# Substitutions in an antibody Fv against an anti-sigma factor antagonist

The starting design is an antibody Fv that sits across helices and adjoining loops of its target, an anti-sigma factor antagonist from Pseudonocardiaceae. All structures and outcomes here are computed, and none comes from a binding measurement.

Target: MELVITADRSDDAVIVRAKGEVDLGTVAQLTSALDAACDEASPPLAVVADLGGVTFLASSGLSALVRAHERCEDAGTPLRVIVGNRAVLRGFEVTGLDKLLDIREGE

Starting design: VH: QVQLVQSGAEVKKPGASVKVSCKAFGYIFELFLIHWVRQAPGQGLEWVGWILNLLDLANYAQKFQGRVTMTRDTSISTAYMELSRLRSDDTAVYYCARNHSDSPTSLELAYWGQGTMVTVSS VL: DIQMTQSPSSVSASVGDRVTIACRASQSISDYLNWYQQRPGKAPQLLIYAASSLHSGVPSRFSGSGSGTDFTLTINSLQPEDFATYYCQQEGIKYLTFGGGTKLEIK

Predicted structure:
């Protein structure tokens, strides 16, 4: 399964939408998009990592989100992560990263 | 083929610390978890914790909080478990084990090291 | 923590017998339950993950079933190499726990 990344912008956020699988072979696309979103999202804009379409999130994907969190925190920019299924949410819960990152379930 | 090779047996006095190593072969070390599990003589298995090598992120069983530190050196594909303030009931074989896949939800202990006997004698 | 109760603590059986080992969790763990075999003097080996999935190389005479709180390992037509100690282990929460073990002895 390939990874598809799209970018969008709302009044309040720069949005990175991911669909597919995030693993070692695809994570560079996510990292690049999150870096660009962090650069674009001058405060007061937030960065939203919308993983609602992500069916598999490997450890490299977790690392990309932690990196994005640190980058956004340094810039004073809020980062929100949206998850679309229980398996992806569980990855954050078992690592304890749900206490570091602002994880929201999508609607 | 995946292989985990652990450091040799240790004999320690109460109050000392021990650091056990687990060197990994046959896979991309940093992408996976390393668990640590112990087994006292004649007893069952007891989970100590795991480290996610890529993030240097450790998760310890509550019993061991404050006494255990898990680390890794990715340059030599090696994980470490250090247990401090040793007591005689810490005498056990200590195993390292790797999860099955690079998913953070893969917490099964699929590949095991040979074990390291740690003896704490008064 | 989630407590795991195995029963029986030991069982005697003959080659060719069918043996069933039970494991009960103190709260629901969905299908996040694994089974291990440990032969005397050896490291444990993974048999079953996700309650019912056979690990690579495990003979088909082993099967796992259950979800929620009640789980079963079944060994059909016991072989001499199956006399070992068996452990269940939950990963339903981030603090993993093992059952107390079931020793399978030759009759």
């Amino acid at each position: 399964m390939e990874l598809v990344i799209t970018a969008d912008r709302s009044d309040d956020a720069v949005i990175v939408r991911a669909k597919g699988e995030v693993d070692l072979g695809t994570v560079a696309q996510l990292t690049s998009a999150l870096d660009a979103a962090c650069d674009e999202a001058s405060p007061p804009l937030a960065v939203v990592a919308d993983l609602g379409g992500v069916t598999f999130l490997a450890s490299s994907g977790l690392s990309a989100l932690v990196r994005a969190h640190e980058r956004c925190e340094d810039a004073g920019t809020p980062l929100r992560v949206i998850v679309g299924n229980r398996a992806v949410l569980r990855g954050f819960e078992v690592t304890g990263l749900d206490k570091l990152l602002d994880i929201r379930e999508g609607e | 083929q995946v292989q985990l090779v652990q450091s040799g047996a240790e004999v320690k006095k109460p109050g000392a610390s021990v650091k056990v190593s687990c060197k990994a072969f046959g896979y991309i070390f940093e992408l996976f978890l390393i668990h640590w599990v112990r087994q006292a003589p004649g007893q069952g298995l007891e989970w100590v914790g795991w480290i996610l090598n890529l993030l240097d992120l450790a998760n310890y069983a509550q019993k061991f909080q404050g006494r255990v530190t898990m680390t890794r050196d990715t340059s030599i594909s090696t994980a470490y478990m250090e247990l401090s303030r040793l007591r005689s009931d810490d005498t056990a074989v200590y195993y390292c084990a790797r999860n099955h896949s690079d998913s953070p939800t893969s917490l099964e202990l699929a590949y095991w090291g040979q074990g390291t006997m740690v003896t704490v004698s008064s | 923590d989630i407590q795991m109760t195995q029963s029986p603590s030991s069982v005697s059986a003959s080659v060719g017998d069918r043996v069933t080992i039970a494991c009960r969790a103190s709260q629901s763990i969905s299908d996040y339950l694994n089974w291990y075999q440990q032969r005397p003097g050896k490291a444990p080996q993974l048999l079953i993950y996700a309650a019912s999935s056979l690990h690579s190389g495990v003979p088909s005479r082993f099967s796992g079933s259950g979800s929620g709180t009640d789980f079963t390992l079944t060994i059909n037509s016991l072989q001499p190499e199956d006399f070992a100690t068996y452990y269940c282990q939950q990963e339903g929460i981030k603090y993993l726990t093992f059952g107390g073990g079931t020793k399978l002895e030759i009759k």

Numbering is sequential along each chain. Heavy CDR-H2 covers a largely nonpolar patch that includes target V66, V94 and L97. Heavy CDR-H3 reaches from target F56 to R90, where light E91 forms a salt bridge.

## Heavy L54I

What happens when this CDR-H2 leucine becomes isoleucine? The variant ranks better than the start, and the substitution is kept. Both isomers rest against target S59, S60 and S63. Branching nearer the backbone may fit this helix more closely, though the contacts show no difference.

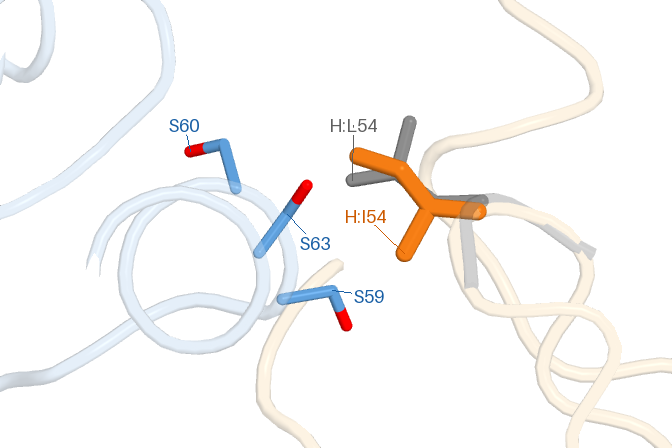
Heavy L54I beside target S59, S60 and S63, with the old side chain gray, the new one orange and the target blue. Dashes in these pictures mark polar contacts in a single prediction; the text counts only contacts that most of the models share.

## Heavy I54L/L55W

How does restoring that leucine fare with a tryptophan next door? The predicted effect is strongly negative, and neither substitution stays. Heavy L55 previously met target S63 and V66, whereas this variant cannot be placed reliably. Since the start accommodates heavy L54, the bulky tryptophan is the likelier cause.

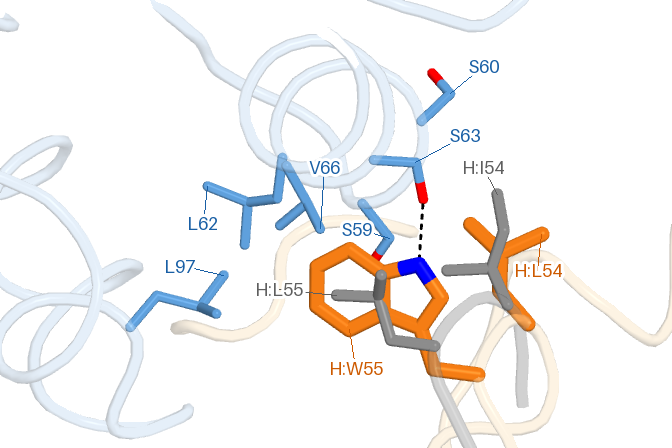
Heavy I54L/L55W near target S59, S63 and V66.

## Heavy I54V/S103T and light Y32F

What do these conservative substitutions do together? They underperform badly in silico and are discarded. The shorter heavy V54 keeps target S63 but loses S59 and S60. Heavy T103 adds a hydrogen bond to the target L57 backbone, and light F32 still meets target R90. However, the pose shifts and heavy P104 leaves target A58, so the new bond may not repay the lost packing.

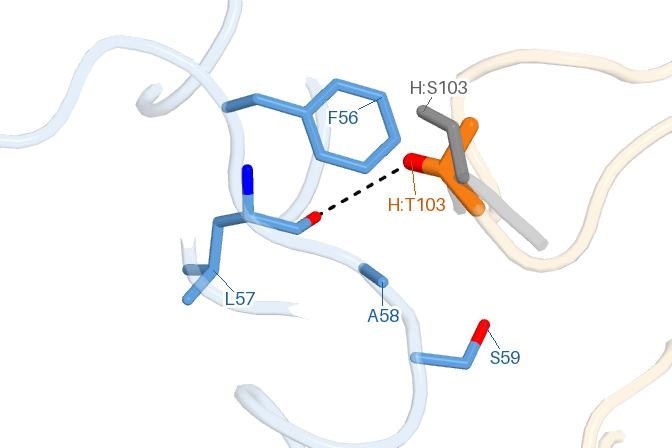
Heavy S103T with target F56, L57, A58 and S59.

## Heavy P104M/T105G

How does CDR-H3 respond to methionine and glycine? This variant is superior by the score and becomes the best design so far. Heavy M104 retains target L62 and G91 while trading A58 for T95. Heavy G105 replaces threonine's packing against target R90 with a backbone hydrogen bond. Either change may offset the losses: heavy W50 leaves target V94, and heavy D102 gives up a hydrogen bond to target S59.

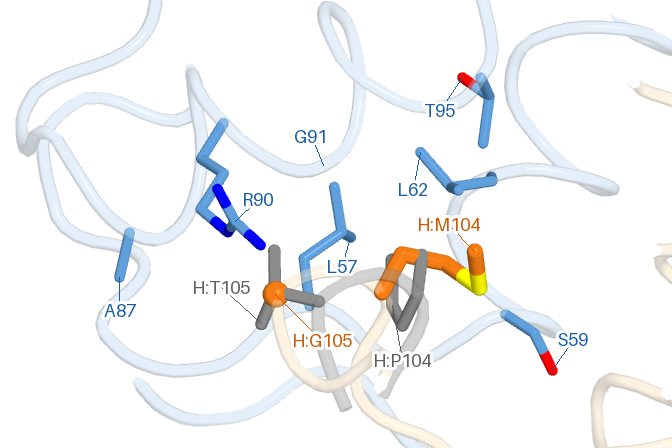
Heavy P104M/T105G near target L62, R90, G91 and T95.

## Heavy L57I/M104P and light G92R

What if proline returns, with isoleucine in CDR-H2 and arginine in CDR-L3? The predicted effect is positive, and all three carry forward. Heavy P104 regains target A58 and adds S59, while heavy I57 keeps target L97; both positions lose target T95. Light R92 makes a backbone hydrogen bond to target R90, despite the like charges of target R86 and R90. Heavy W50 also recovers target V94, and heavy L55 reaches target L62. No substitution can be credited alone.

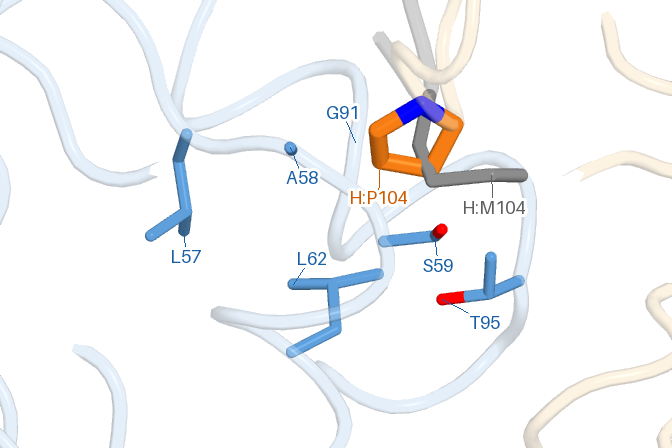
Heavy M104P among target A58, S59, L62 and G91.

## Heavy P104V and light S30Y

Does valine in CDR-H3 with tyrosine in CDR-L1 change the ranking? It stays about level, and neither is adopted. Valine, compact and nonpolar like proline, preserves the contacts with target S59, L62 and G91, though not A58. Light Y30 only grazes target R86, adding little where serine had no lasting contact.

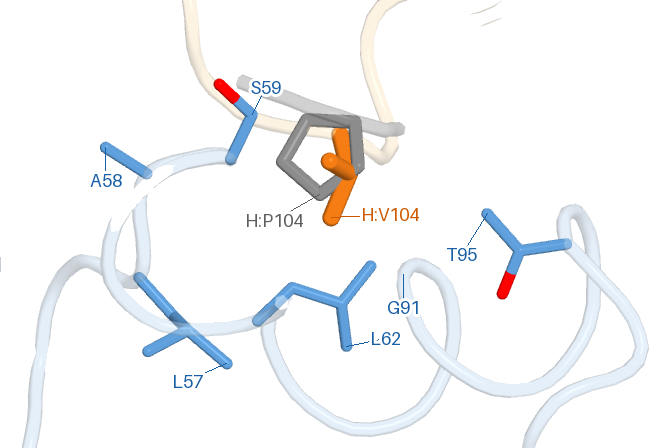
Heavy P104V with target A58, S59, L62 and G91.

## Heavy S103D

What does a negative charge do at this CDR-H3 position? The variant outperforms the best design so far in silico and replaces it. Aspartate lies against target F56 just as serine did. No new salt bridge appears, and the contacts leave the gain unexplained.

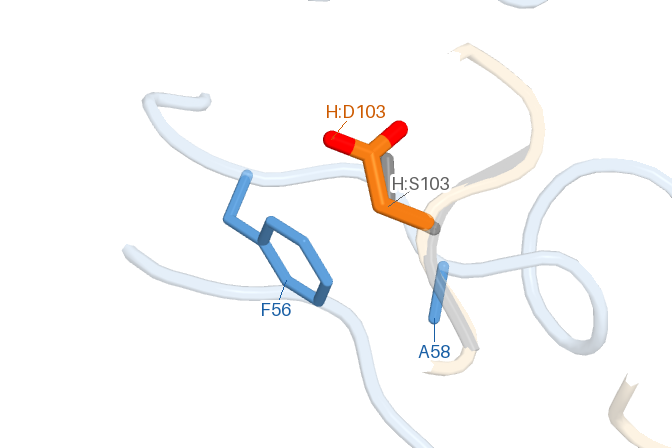
Heavy S103D next to target F56 and A58.

## Heavy H100L and light Y95Q

How do leucine in CDR-H3 and glutamine in CDR-L3 fare? The predicted effect is roughly neutral, so the earlier residues remain. Neither position touches the target consistently before or after, which probably explains the indifference.

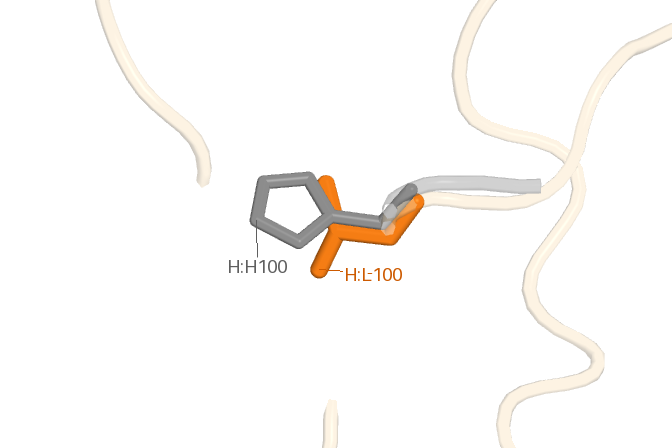
Heavy H100L, with no target residue near enough to draw.

## Heavy L55Q

What follows when this CDR-H2 leucine becomes glutamine? The variant ranks far worse, and leucine stays. Glutamine still meets target S63 and V66 but loses L62. Its amide probably pays for shedding water on a surface better suited to hydrocarbon.

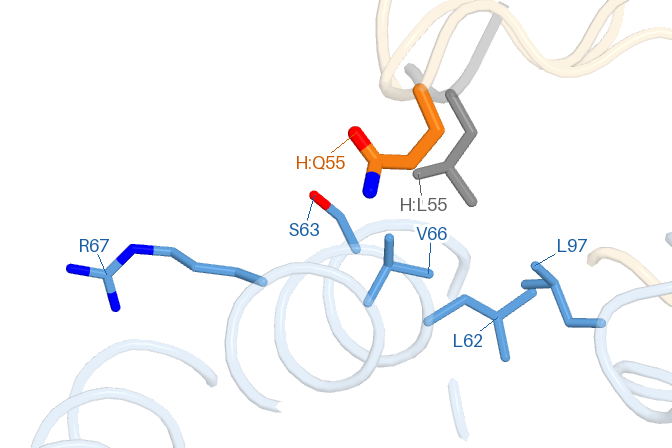
Heavy L55Q near target L62, S63 and V66.

## Heavy L55V/L107Y and light Y32R

What comes of combining valine, tyrosine and arginine across three loops? The result is far inferior by the score and is set aside. The replaced residues covered target L62, S63 and V66 (heavy L55), V94 (heavy L107) and R90 (light Y32). No dependable pose emerges, so shorter reach, crowding and charge repulsion are only possible explanations.

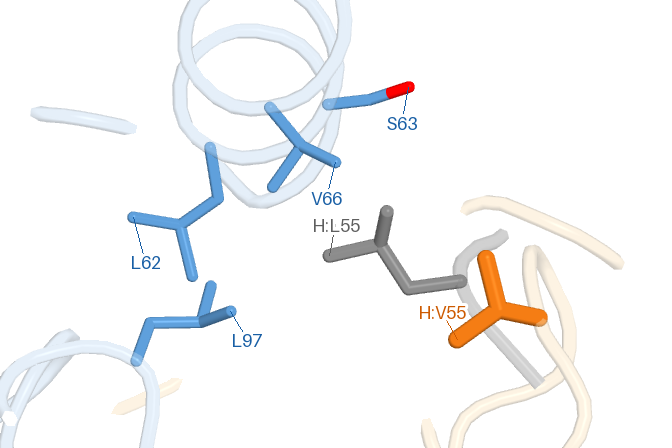
Heavy L55V, overlaid on the earlier design's pose, with target L62, S63, V66 and L97.

## Heavy I57L/D103S/G105T

What if these positions revert to their starting residues? The variant underperforms in silico and is dropped. Heavy L57 touches target T95 instead of L97, heavy S103 stays on target F56, and heavy T105 exchanges the backbone hydrogen bond to target R90 for packing. Heavy L55 also loses target L62, and hydrogen bonds to target S59 rearrange. Removing the aspartate, which was favorable alone, may contribute.

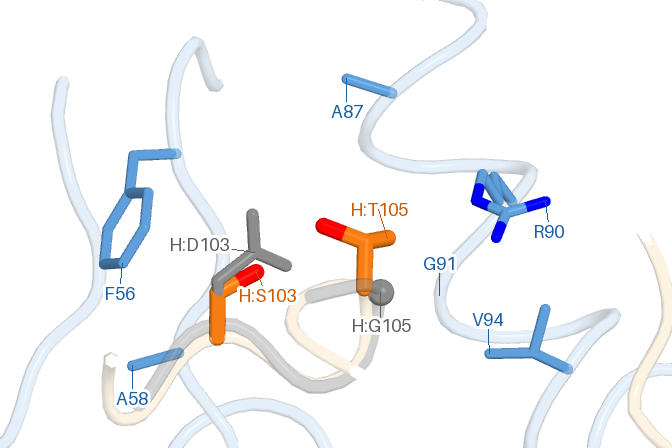
Heavy D103S/G105T with target F56, A58 and R90.

## Heavy L31N/P104V and light I93L

Where does asparagine in CDR-H1 leave the design, alongside two nonpolar swaps? It ranks worse, and nothing is retained. Heavy N31 keeps the backbone hydrogen bond to target S59 but loses leucine's contact with target L24. Heavy V104 loses target A58, and light position 93 still makes no stable contact. Since that valine appeared in a neutral variant, suspicion falls on the polar asparagine.

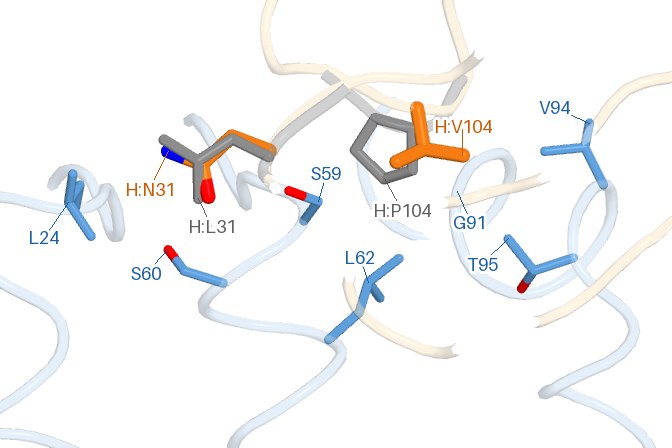
Heavy L31N/P104V near target L24, S59 and L62.

## Heavy L55G

How does glycine do at this CDR-H2 position? The predicted effect is large and negative, so leucine remains. Without a side chain, the contacts with target L62, S63 and V66 vanish. Added flexibility may matter, but together with the glutamine result this suggests a need for nonpolar bulk.

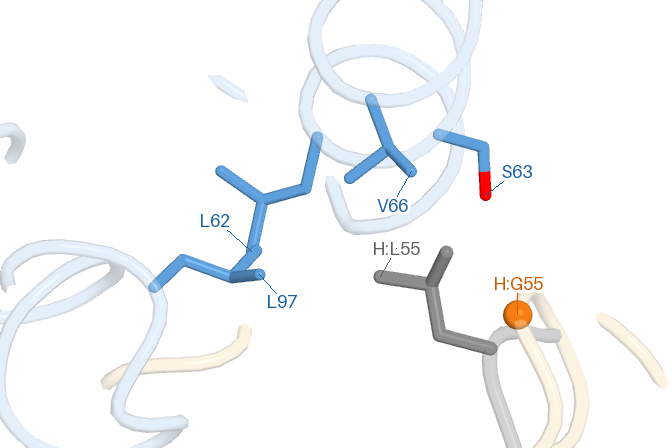
Heavy L55G beside target L62, S63 and V66.

## Heavy L107T

What happens when threonine replaces this CDR-H3 leucine? By the score the variant is greatly inferior, and it is not kept. Leucine rested on target V94, whereas threonine merely brushes target R90. The shorter, more polar side chain apparently cannot cover the valine.

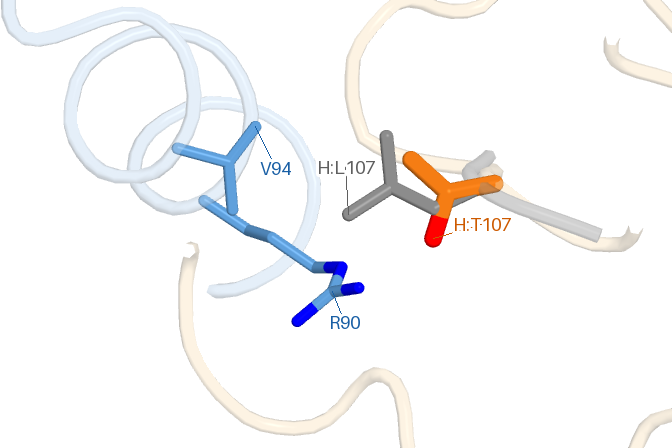
Heavy L107T with target R90 and V94.

## Heavy L33I/P104V and light K94S

What results from two nonpolar swaps plus serine in CDR-L3? The ranking is essentially unchanged, and the best design so far stands. Heavy position 33 has no persistent contact either way. Heavy V104 loses target A58 but picks up G91 and T95. Light S94 meets target V94 as lysine did, suggesting that this contact needs no positive charge.

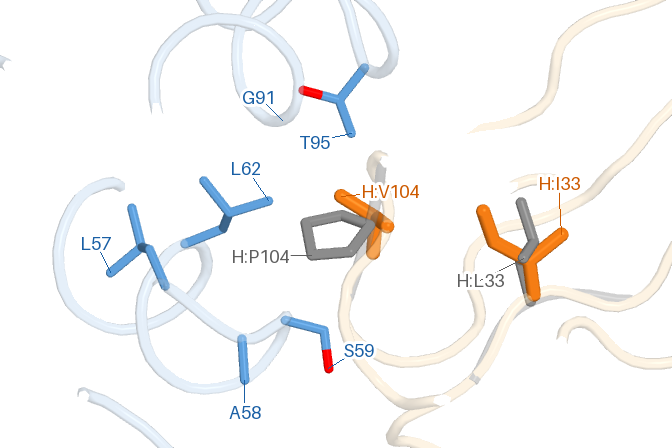
Heavy L33I/P104V with target A58, L62, G91 and T95.

## Heavy L31A/G105S and light K94T

How do alanine, serine and threonine perform together? They rank worse and are not carried forward. Heavy A31 still touches target L24 but loses the backbone hydrogen bond to target S59, while heavy D102 gains one there. Heavy S105 keeps its bond to target R90 and adds packing, and light T94 adds a hydrogen bond to the target V94 backbone. Shrinking heavy L31 may outweigh these gains, but the cause is not isolated.

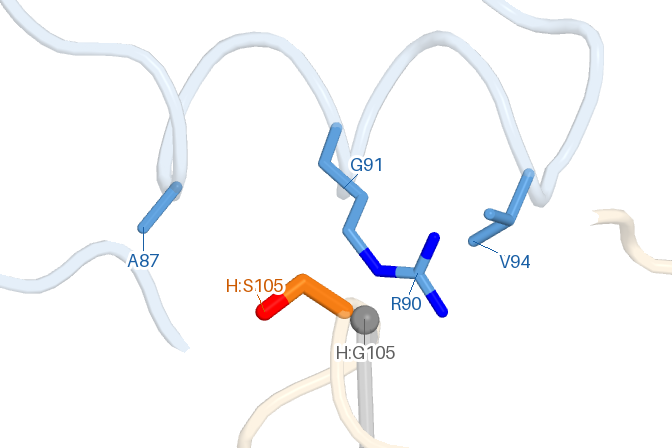
Heavy G105S near target A87, R90, G91 and V94.

## Heavy L54I/L57I/S103D/T105G and light G92R

These substitutions make up the best design overall, which ranks far better than the start and has a confidently predicted interface.

Final design: VH: QVQLVQSGAEVKKPGASVKVSCKAFGYIFELFLIHWVRQAPGQGLEWVGWILNILDIANYAQKFQGRVTMTRDTSISTAYMELSRLRSDDTAVYYCARNHSDDPGSLELAYWGQGTMVTVSS VL: DIQMTQSPSSVSASVGDRVTIACRASQSISDYLNWYQQRPGKAPQLLIYAASSLHSGVPSRFSGSGSGTDFTLTINSLQPEDFATYYCQQERIKYLTFGGGTKLEIK

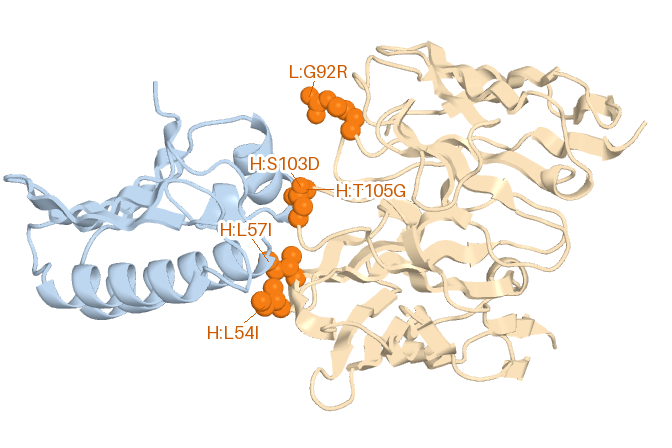
The whole final complex, with the target pale blue, the binder pale orange and side chains that differ from the start as orange spheres.

## What the target wants

The predictions favor medium-sized aliphatic side chains on the target's helices. The clearest cases are heavy L55 on target L62, S63 and V66, and heavy L107 on target V94. Isoleucine is preferred at heavy position 54. Heavy W50 and I57 extend this cover over target V94, T95 and L97, and combined substitutions suggest keeping heavy L31 against target L24.

In CDR-H3 they favor heavy D103 beside target F56 and, less certainly, glycine at heavy position 105. Proline or valine both appear acceptable between them. The modelled polar anchors are target S59, held by the backbones of heavy L31 and D102, and target R90, which receives backbone hydrogen bonds, the light E91 salt bridge and the ring of light Y32.

The predictions argue against glycine, glutamine and probably tryptophan at heavy position 55, against threonine at heavy position 107, and against giving up nonpolar packing for an extra hydrogen bond.